The target is the Co2+/Mg2+ efflux protein ApaG from Bacteroidota.

Target sequence: MKLARQISSIQVSAKVEYLFAQSIPDQHQFVFKYTISIFNGSLEYITIWSREWTITDAVGKTLFVKGAGIVGQTPCIAPGSTHTYSSFCNFSTEWGRMRGCYWATDASGASVKIDIPAFLLHSVALLN

Starting nanobody, numbered sequentially: EVQLVESGGGLVQAGGSLRLSCVASGITVGTEALAWYRQPPGNERDWVATIFGNRAKYADSVKGRFTVSRDNAKNTLYLQMNSLEPEDTATYYCWDMLNDIWGQGTLVTVSS

Every structure and every change in binding described here is a prediction, not a measurement.

Problem: The binder's Leu98, in CDR3, rests against target Ala118, Phe119 and Leu120. Does L98P do anything to binding at all?

Solution: Yes, it is predicted to weaken it, so the starting design remains the parent sequence. The mutant cannot be placed reliably on the target. Proline probably lacks leucine's reach into this hydrophobic patch.

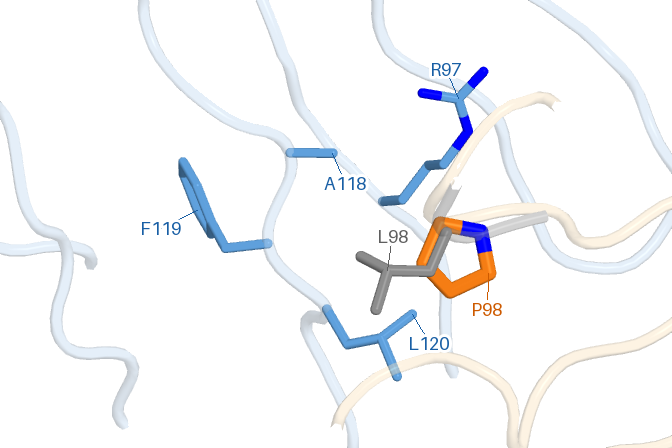
L98P, with the old side chain gray, the new one orange, and target Arg97, Ala118, Phe119 and Leu120 blue. The close-ups each come from a single predicted structure, whose polar contacts are dashed; the text counts only contacts that most of the models share.

Problem: Suppose L98I were present at that same patch. Would the nanobody become a poorer binder?

Solution: Yes, a poorer one by prediction, and Leu98 stays. No dependable complex emerges. Isoleucine is leucine's size but branches nearer the backbone, so shape seems to matter here.

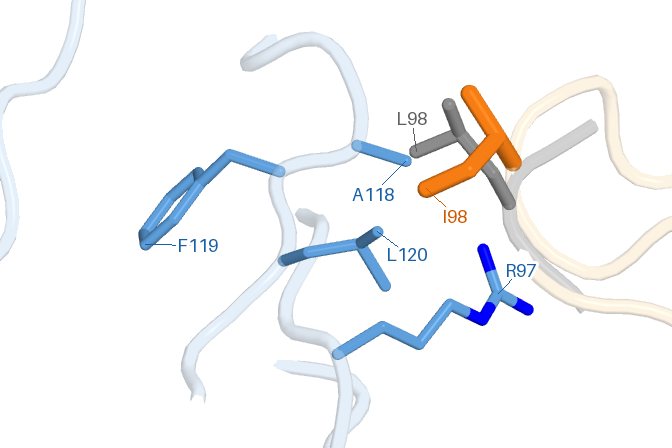
L98I beside target Ala118, Phe119 and Leu120.

Problem: Ala33, in CDR1, only grazes target Trp95. What does A33P do to affinity?

Solution: It raises predicted affinity and joins the parent sequence. Pro33 packs against target Trp95 and Leu120, although binder Lys57 loses contact with target Val59. The ring plausibly fills a small nonpolar space and may stiffen the loop.

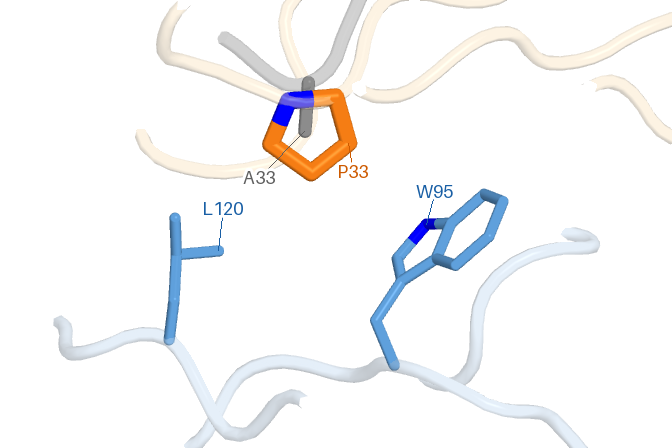
A33P beside target Trp95 and Leu120.

Problem: Ile51, in CDR2, has no lasting target contact, while Asp100, in CDR3, now just brushes target Arg97 and Arg99. Is the mutant with I51L and D100R worth pursuing?

Solution: No, it is predicted to bind far worse, with no clear binding geometry. An arginine facing two target arginines may be repelled, but I51L could also contribute.

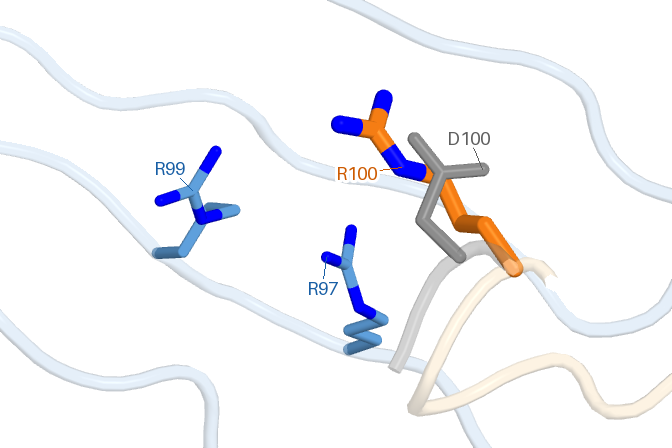
D100R near target Arg97 and Arg99.

Problem: Binder Pro33 lies against target Trp95 and Leu120, and binder Asp100 skims the two arginines. Does a mutant with P33V and D100N retain less affinity than the parent sequence?

Solution: Yes, far less in the prediction, and its placement is uncertain. Losing either the compact ring or the complementary negative charge could be responsible.

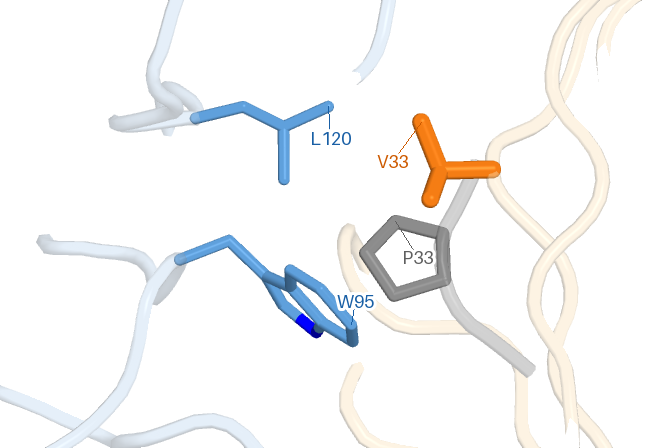
P33V beside target Trp95 and Leu120.

Problem: In CDR1, Thr31 makes no consistent contact, whereas Pro33 meets target Trp95 and Leu120. Do T31K and P33L together affect binding?

Solution: Yes, they greatly weaken predicted binding, leaving no trustworthy pose. Leucine may be too large for proline's space, though the added lysine cannot be ruled out as a cause.

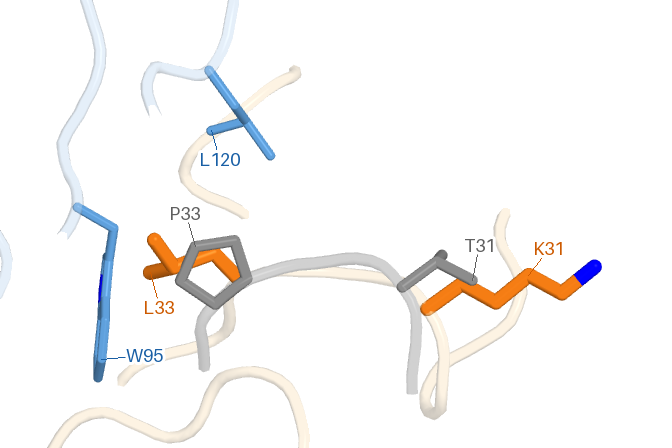
P33L and T31K with target Trp95 and Leu120.

Problem: Phe52, in CDR2, touches target Trp95, His122, Leu126 and Leu127, and binder Leu98 covers target Ala118, Phe119 and Leu120. Suppose F52L and L98W were present. Would this be a poorer binder?

Solution: Yes, a much poorer one is predicted, and its contacts are unresolved. One substitution removes an aromatic face and the other may crowd a site that suits leucine, but their effects cannot be separated.

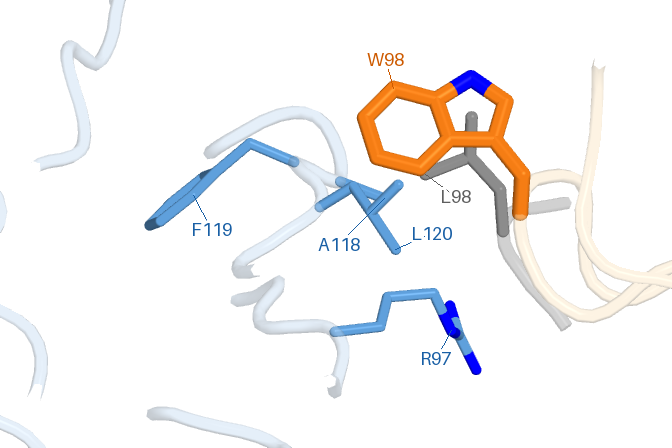
L98W beside target Ala118, Phe119 and Leu120.

Problem: Thr50, in CDR2, hydrogen-bonds to the backbone of target Ala58 and leans on target Trp95. What does T50V do to affinity?

Solution: It reduces computed affinity, so Thr50 stays. Val50 still touches target Trp95, but the hydrogen bond is gone. Valine has nearly threonine's shape, which points to the missing hydroxyl as the cause.

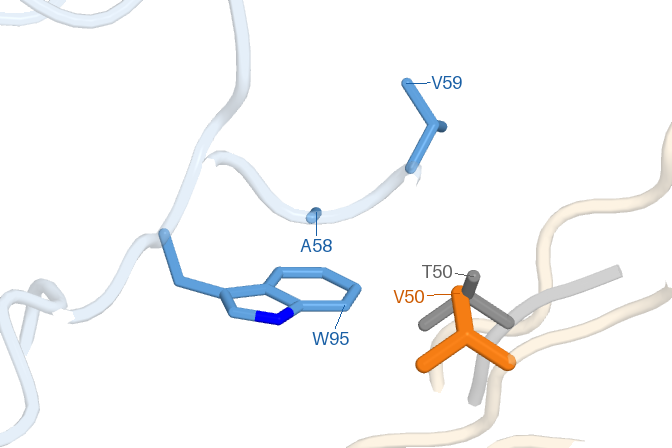
T50V with target Ala58, Val59 and Trp95.

Problem: Met97, in CDR3, contacts target Thr56, Asp57, Trp95, Gly96 and Arg97, with a backbone hydrogen bond to that arginine. Is M97W worth pursuing for binding?

Solution: No, its modelled binding is far worse, and no reliable arrangement is found. Tryptophan's fused rings may be more than this site can hold.

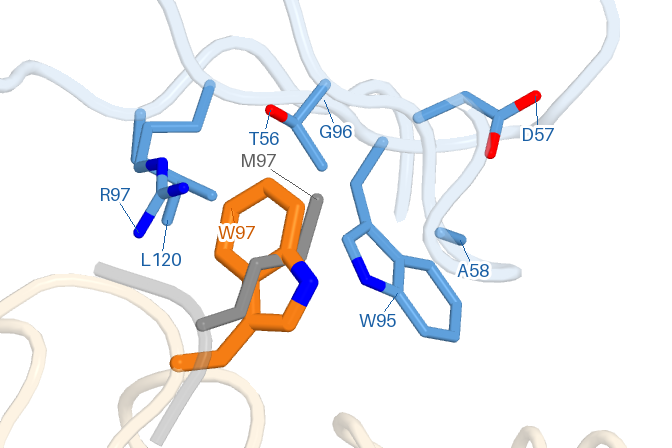
M97W among target Thr56, Asp57, Trp95, Gly96 and Arg97.

Problem: T31R changes a CDR1 residue with no regular partner, and P33E replaces the ring lying on target Trp95 and Leu120. Does the double mutant retain less affinity than the parent sequence?

Solution: Yes, it is expected to retain far less, and how it would sit is unclear. Burying glutamate's charge against nonpolar side chains is probably costly, although T31R may share the blame.

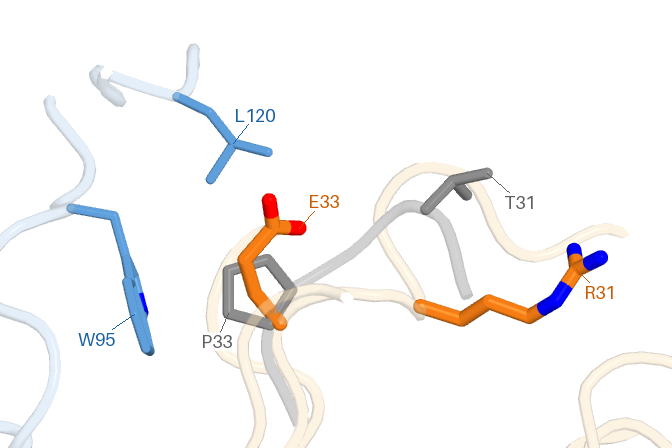
P33E and T31R laid onto the parent sequence's pose, with target Trp95 and Leu120.

Problem: Binder Phe52 sits among target Trp95, His122, Leu126 and Leu127. Does F52I alone do anything to binding?

Solution: Yes, it sharply weakens predicted binding, and the mutant has no convincing pose. Isoleucine is hydrophobic too, so the site likely needs the reach and flat face of the ring.

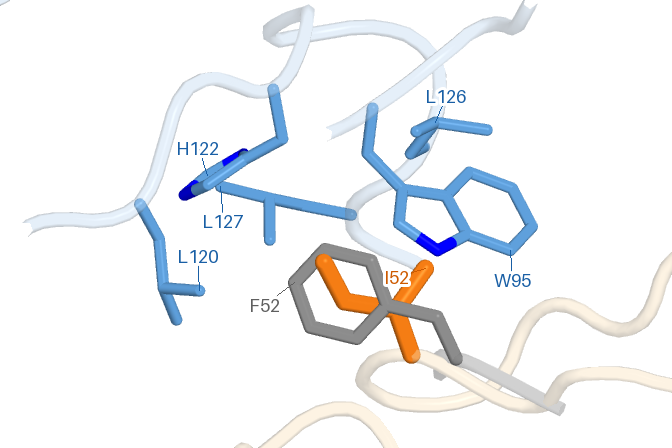
F52I among target Trp95, His122, Leu126 and Leu127.

Problem: Arg55, in CDR2, forms a salt bridge with target Glu94 and touches target Trp95 and Leu126. What does R55M do to affinity?

Solution: It raises modelled affinity and enters the parent sequence. Met55 packs against target Glu94 and Trp95, and binder Phe52 gains contact with target Leu120. Salt bridges carry a cost in shedding water, so a flexible nonpolar chain may be the better bargain here.

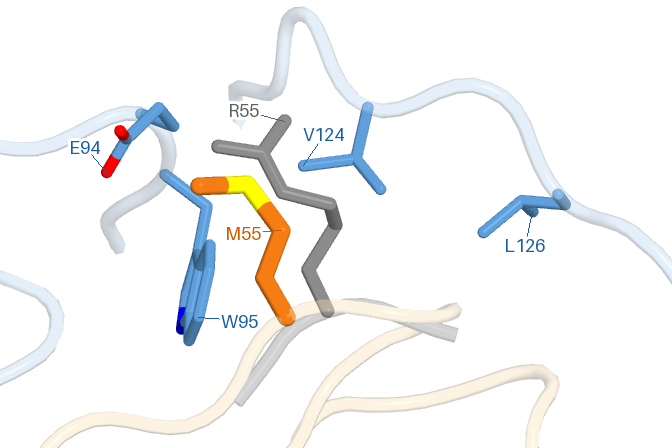
R55M with target Glu94, Trp95, Val124 and Leu126.

Problem: Binder Pro33 touches target Trp95 and Leu120, and binder Met55 touches target Glu94 and Trp95. Is the mutant with P33Y and M55V worth pursuing?

Solution: No, it is computed to bind far worse and cannot be positioned with confidence. Tyrosine may be too bulky, valine too short, or both.

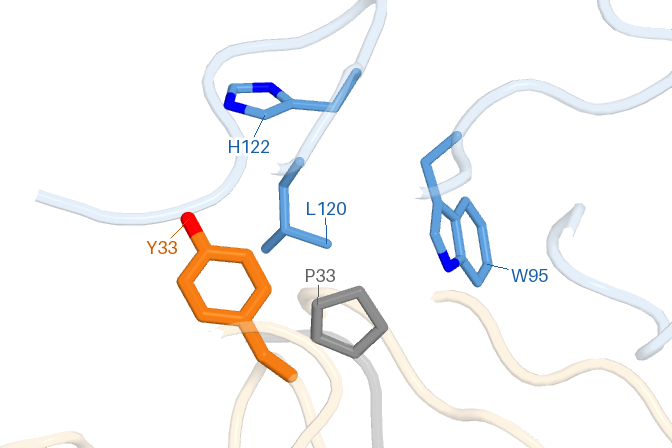
P33Y beside target Trp95, Leu120 and His122.

Problem: Binder Met97 still spans target Thr56, Asp57, Trp95, Gly96 and Arg97. Does M97F retain less affinity than the parent sequence?

Solution: No, predicted affinity is about the same, and the substitution is not adopted. Phe97 keeps those contacts and the backbone hydrogen bond, and adds target Ala58 and Leu120. A single ring apparently fits where tryptophan does not, but the contacts do not explain why wider packing brings no gain.

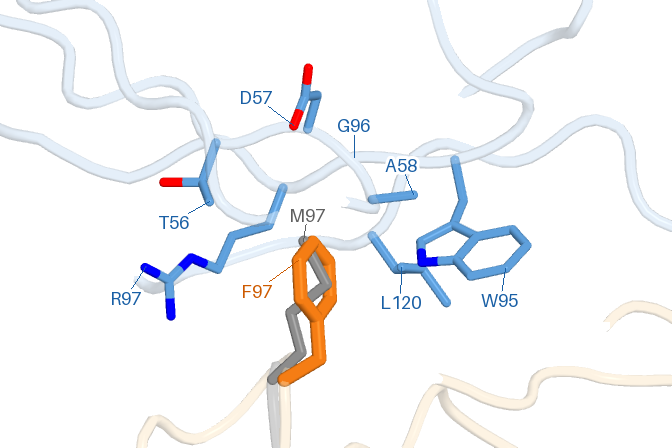
M97F among target Thr56, Ala58, Trp95, Arg97 and Leu120.

Problem: Gly30, in CDR1, has no stable contact, while binder Thr50 hydrogen-bonds to target Ala58 and touches target Trp95. Suppose G30N and T50S were present. Would this be a poorer binder?

Solution: No, a better one is predicted, and both pass into the parent sequence. Ser50 keeps the hydrogen bond without packing on target Trp95, and Asn30 finds no steady partner. Binder Met55 gains target Val124, while binder Pro33 loses target Trp95 and binder Met97 loses target Thr56 and Asp57. This fits the idea that the hydroxyl at position 50 matters more than the methyl, but neither substitution can be credited alone.

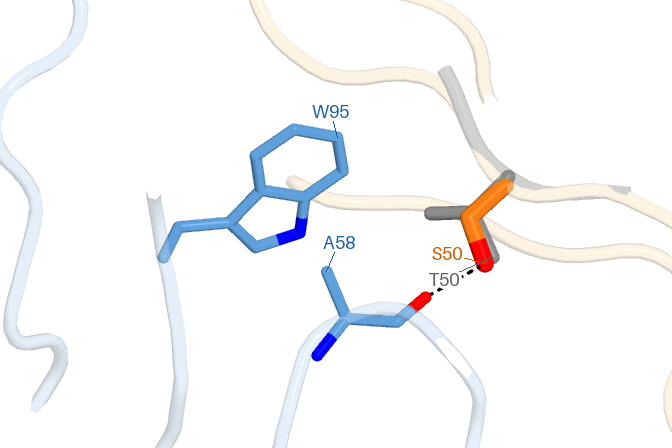
T50S beside target Ala58 and Trp95.

Problem: Lys57, in CDR2, runs along target Ala58, Val59, Thr93 and Trp95 and forms a salt bridge with target Glu94. What does K57W do to affinity?

Solution: It reduces predicted affinity greatly, with no well-defined complex. Tryptophan removes the remaining salt bridge to target Glu94 and probably cannot follow lysine's slender path.

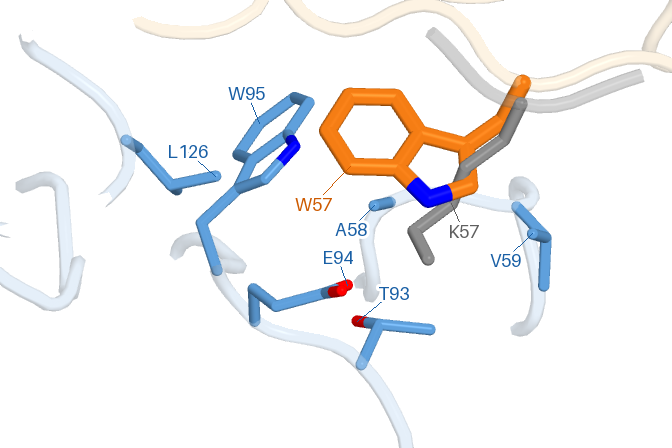
K57W among target Ala58, Val59, Thr93, Glu94 and Trp95.

Problem: Binder Met97 now touches target Trp95, Gly96 and Arg97, while Asn99, also in CDR3, has no persistent contact. Is the mutant with M97F and N99R worth pursuing?

Solution: Yes, it is predicted to bind better, and both are kept. Phe97 retains methionine's contacts and backbone hydrogen bond and adds target Thr56, Asp57, Ala58 and Leu120. The binder's Arg99 engages nothing steadily. The ring may help by restoring packing that methionine has lost, but M97F alone is neutral in the earlier parent sequence, so N99R may contribute indirectly.

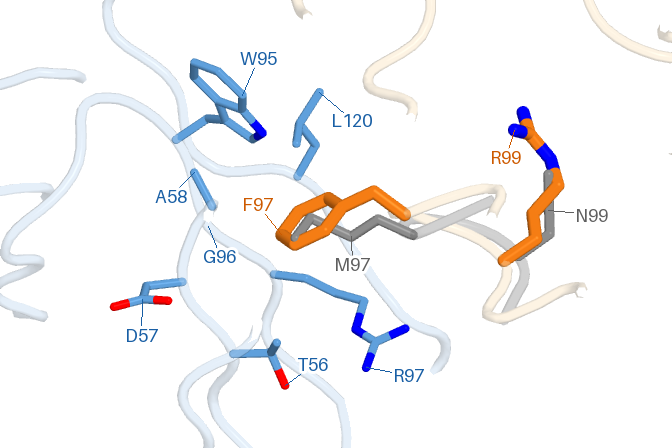
M97F and N99R with target Thr56, Asp57, Ala58, Trp95, Arg97 and Leu120.

Problem: Binder Asp100 now forms a salt bridge with the target's Arg99. Does D100Y retain less affinity than the parent sequence?

Solution: Yes, less by prediction, so Asp100 stays. Tyr100 lies against target Arg97, which apparently does not repay the lost charge pairing.

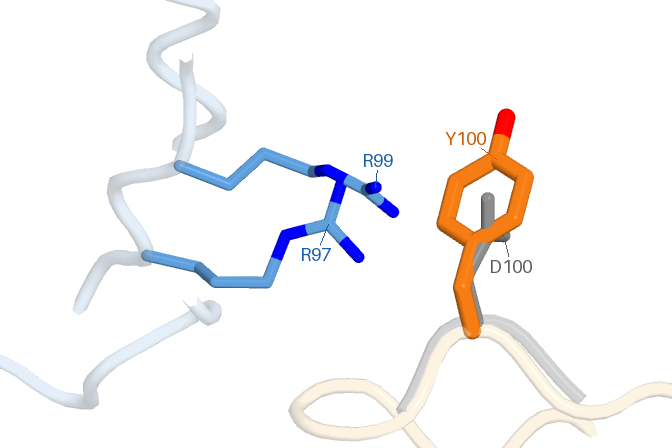
D100Y near target Arg97 and Arg99.

The best design overall carries G30N, A33P, T50S, R55M, M97F and N99R. It is predicted to bind far better than the starting nanobody, through a confidently modelled interface.

Final sequence: EVQLVESGGGLVQAGGSLRLSCVASGITVNTEPLAWYRQPPGNERDWVASIFGNMAKYADSVKGRFTVSRDNAKNTLYLQMNSLEPEDTATYYCWDFLRDIWGQGTLVTVSS

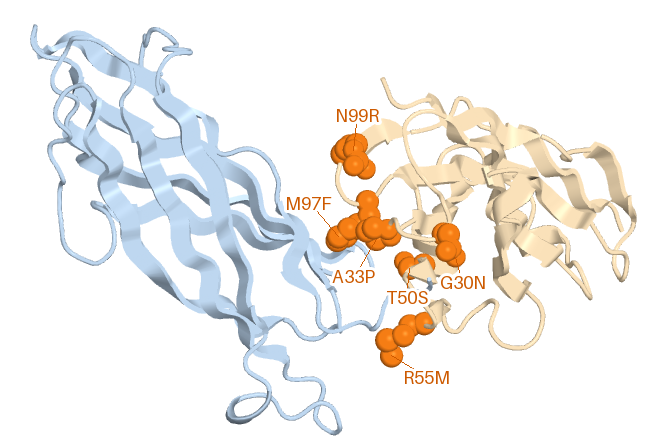
The final complex, with the target pale blue, the binder pale orange and the side chains that differ from the start as orange spheres.

The predictions favor a binder that fits nonpolar side chains closely around target Trp95 and Leu120. On the binder, that means a compact proline at 33, an aromatic ring at 52, a flexible methionine at 55 and leucine at 98. Position 97 accepts methionine or phenylalanine, with a backbone hydrogen bond to target Arg97. Framework Trp47 rests on target Val59, and binder Asn30 reaches target Leu127 in the final model, though neither is tested alone.

The favored polar partners on the binder are a small hydroxyl side chain at 50 for the backbone of target Ala58, lysine at 57 for target Glu94, and aspartate at 100 for target Arg99. The predictions argue against trading these for nonpolar or aromatic residues, and against isoleucine at 52, tryptophan at 97, and proline or isoleucine at 98. Bulky or charged replacements for Pro33 and a positive charge at 100 also look best avoided, although that evidence comes only from double mutants.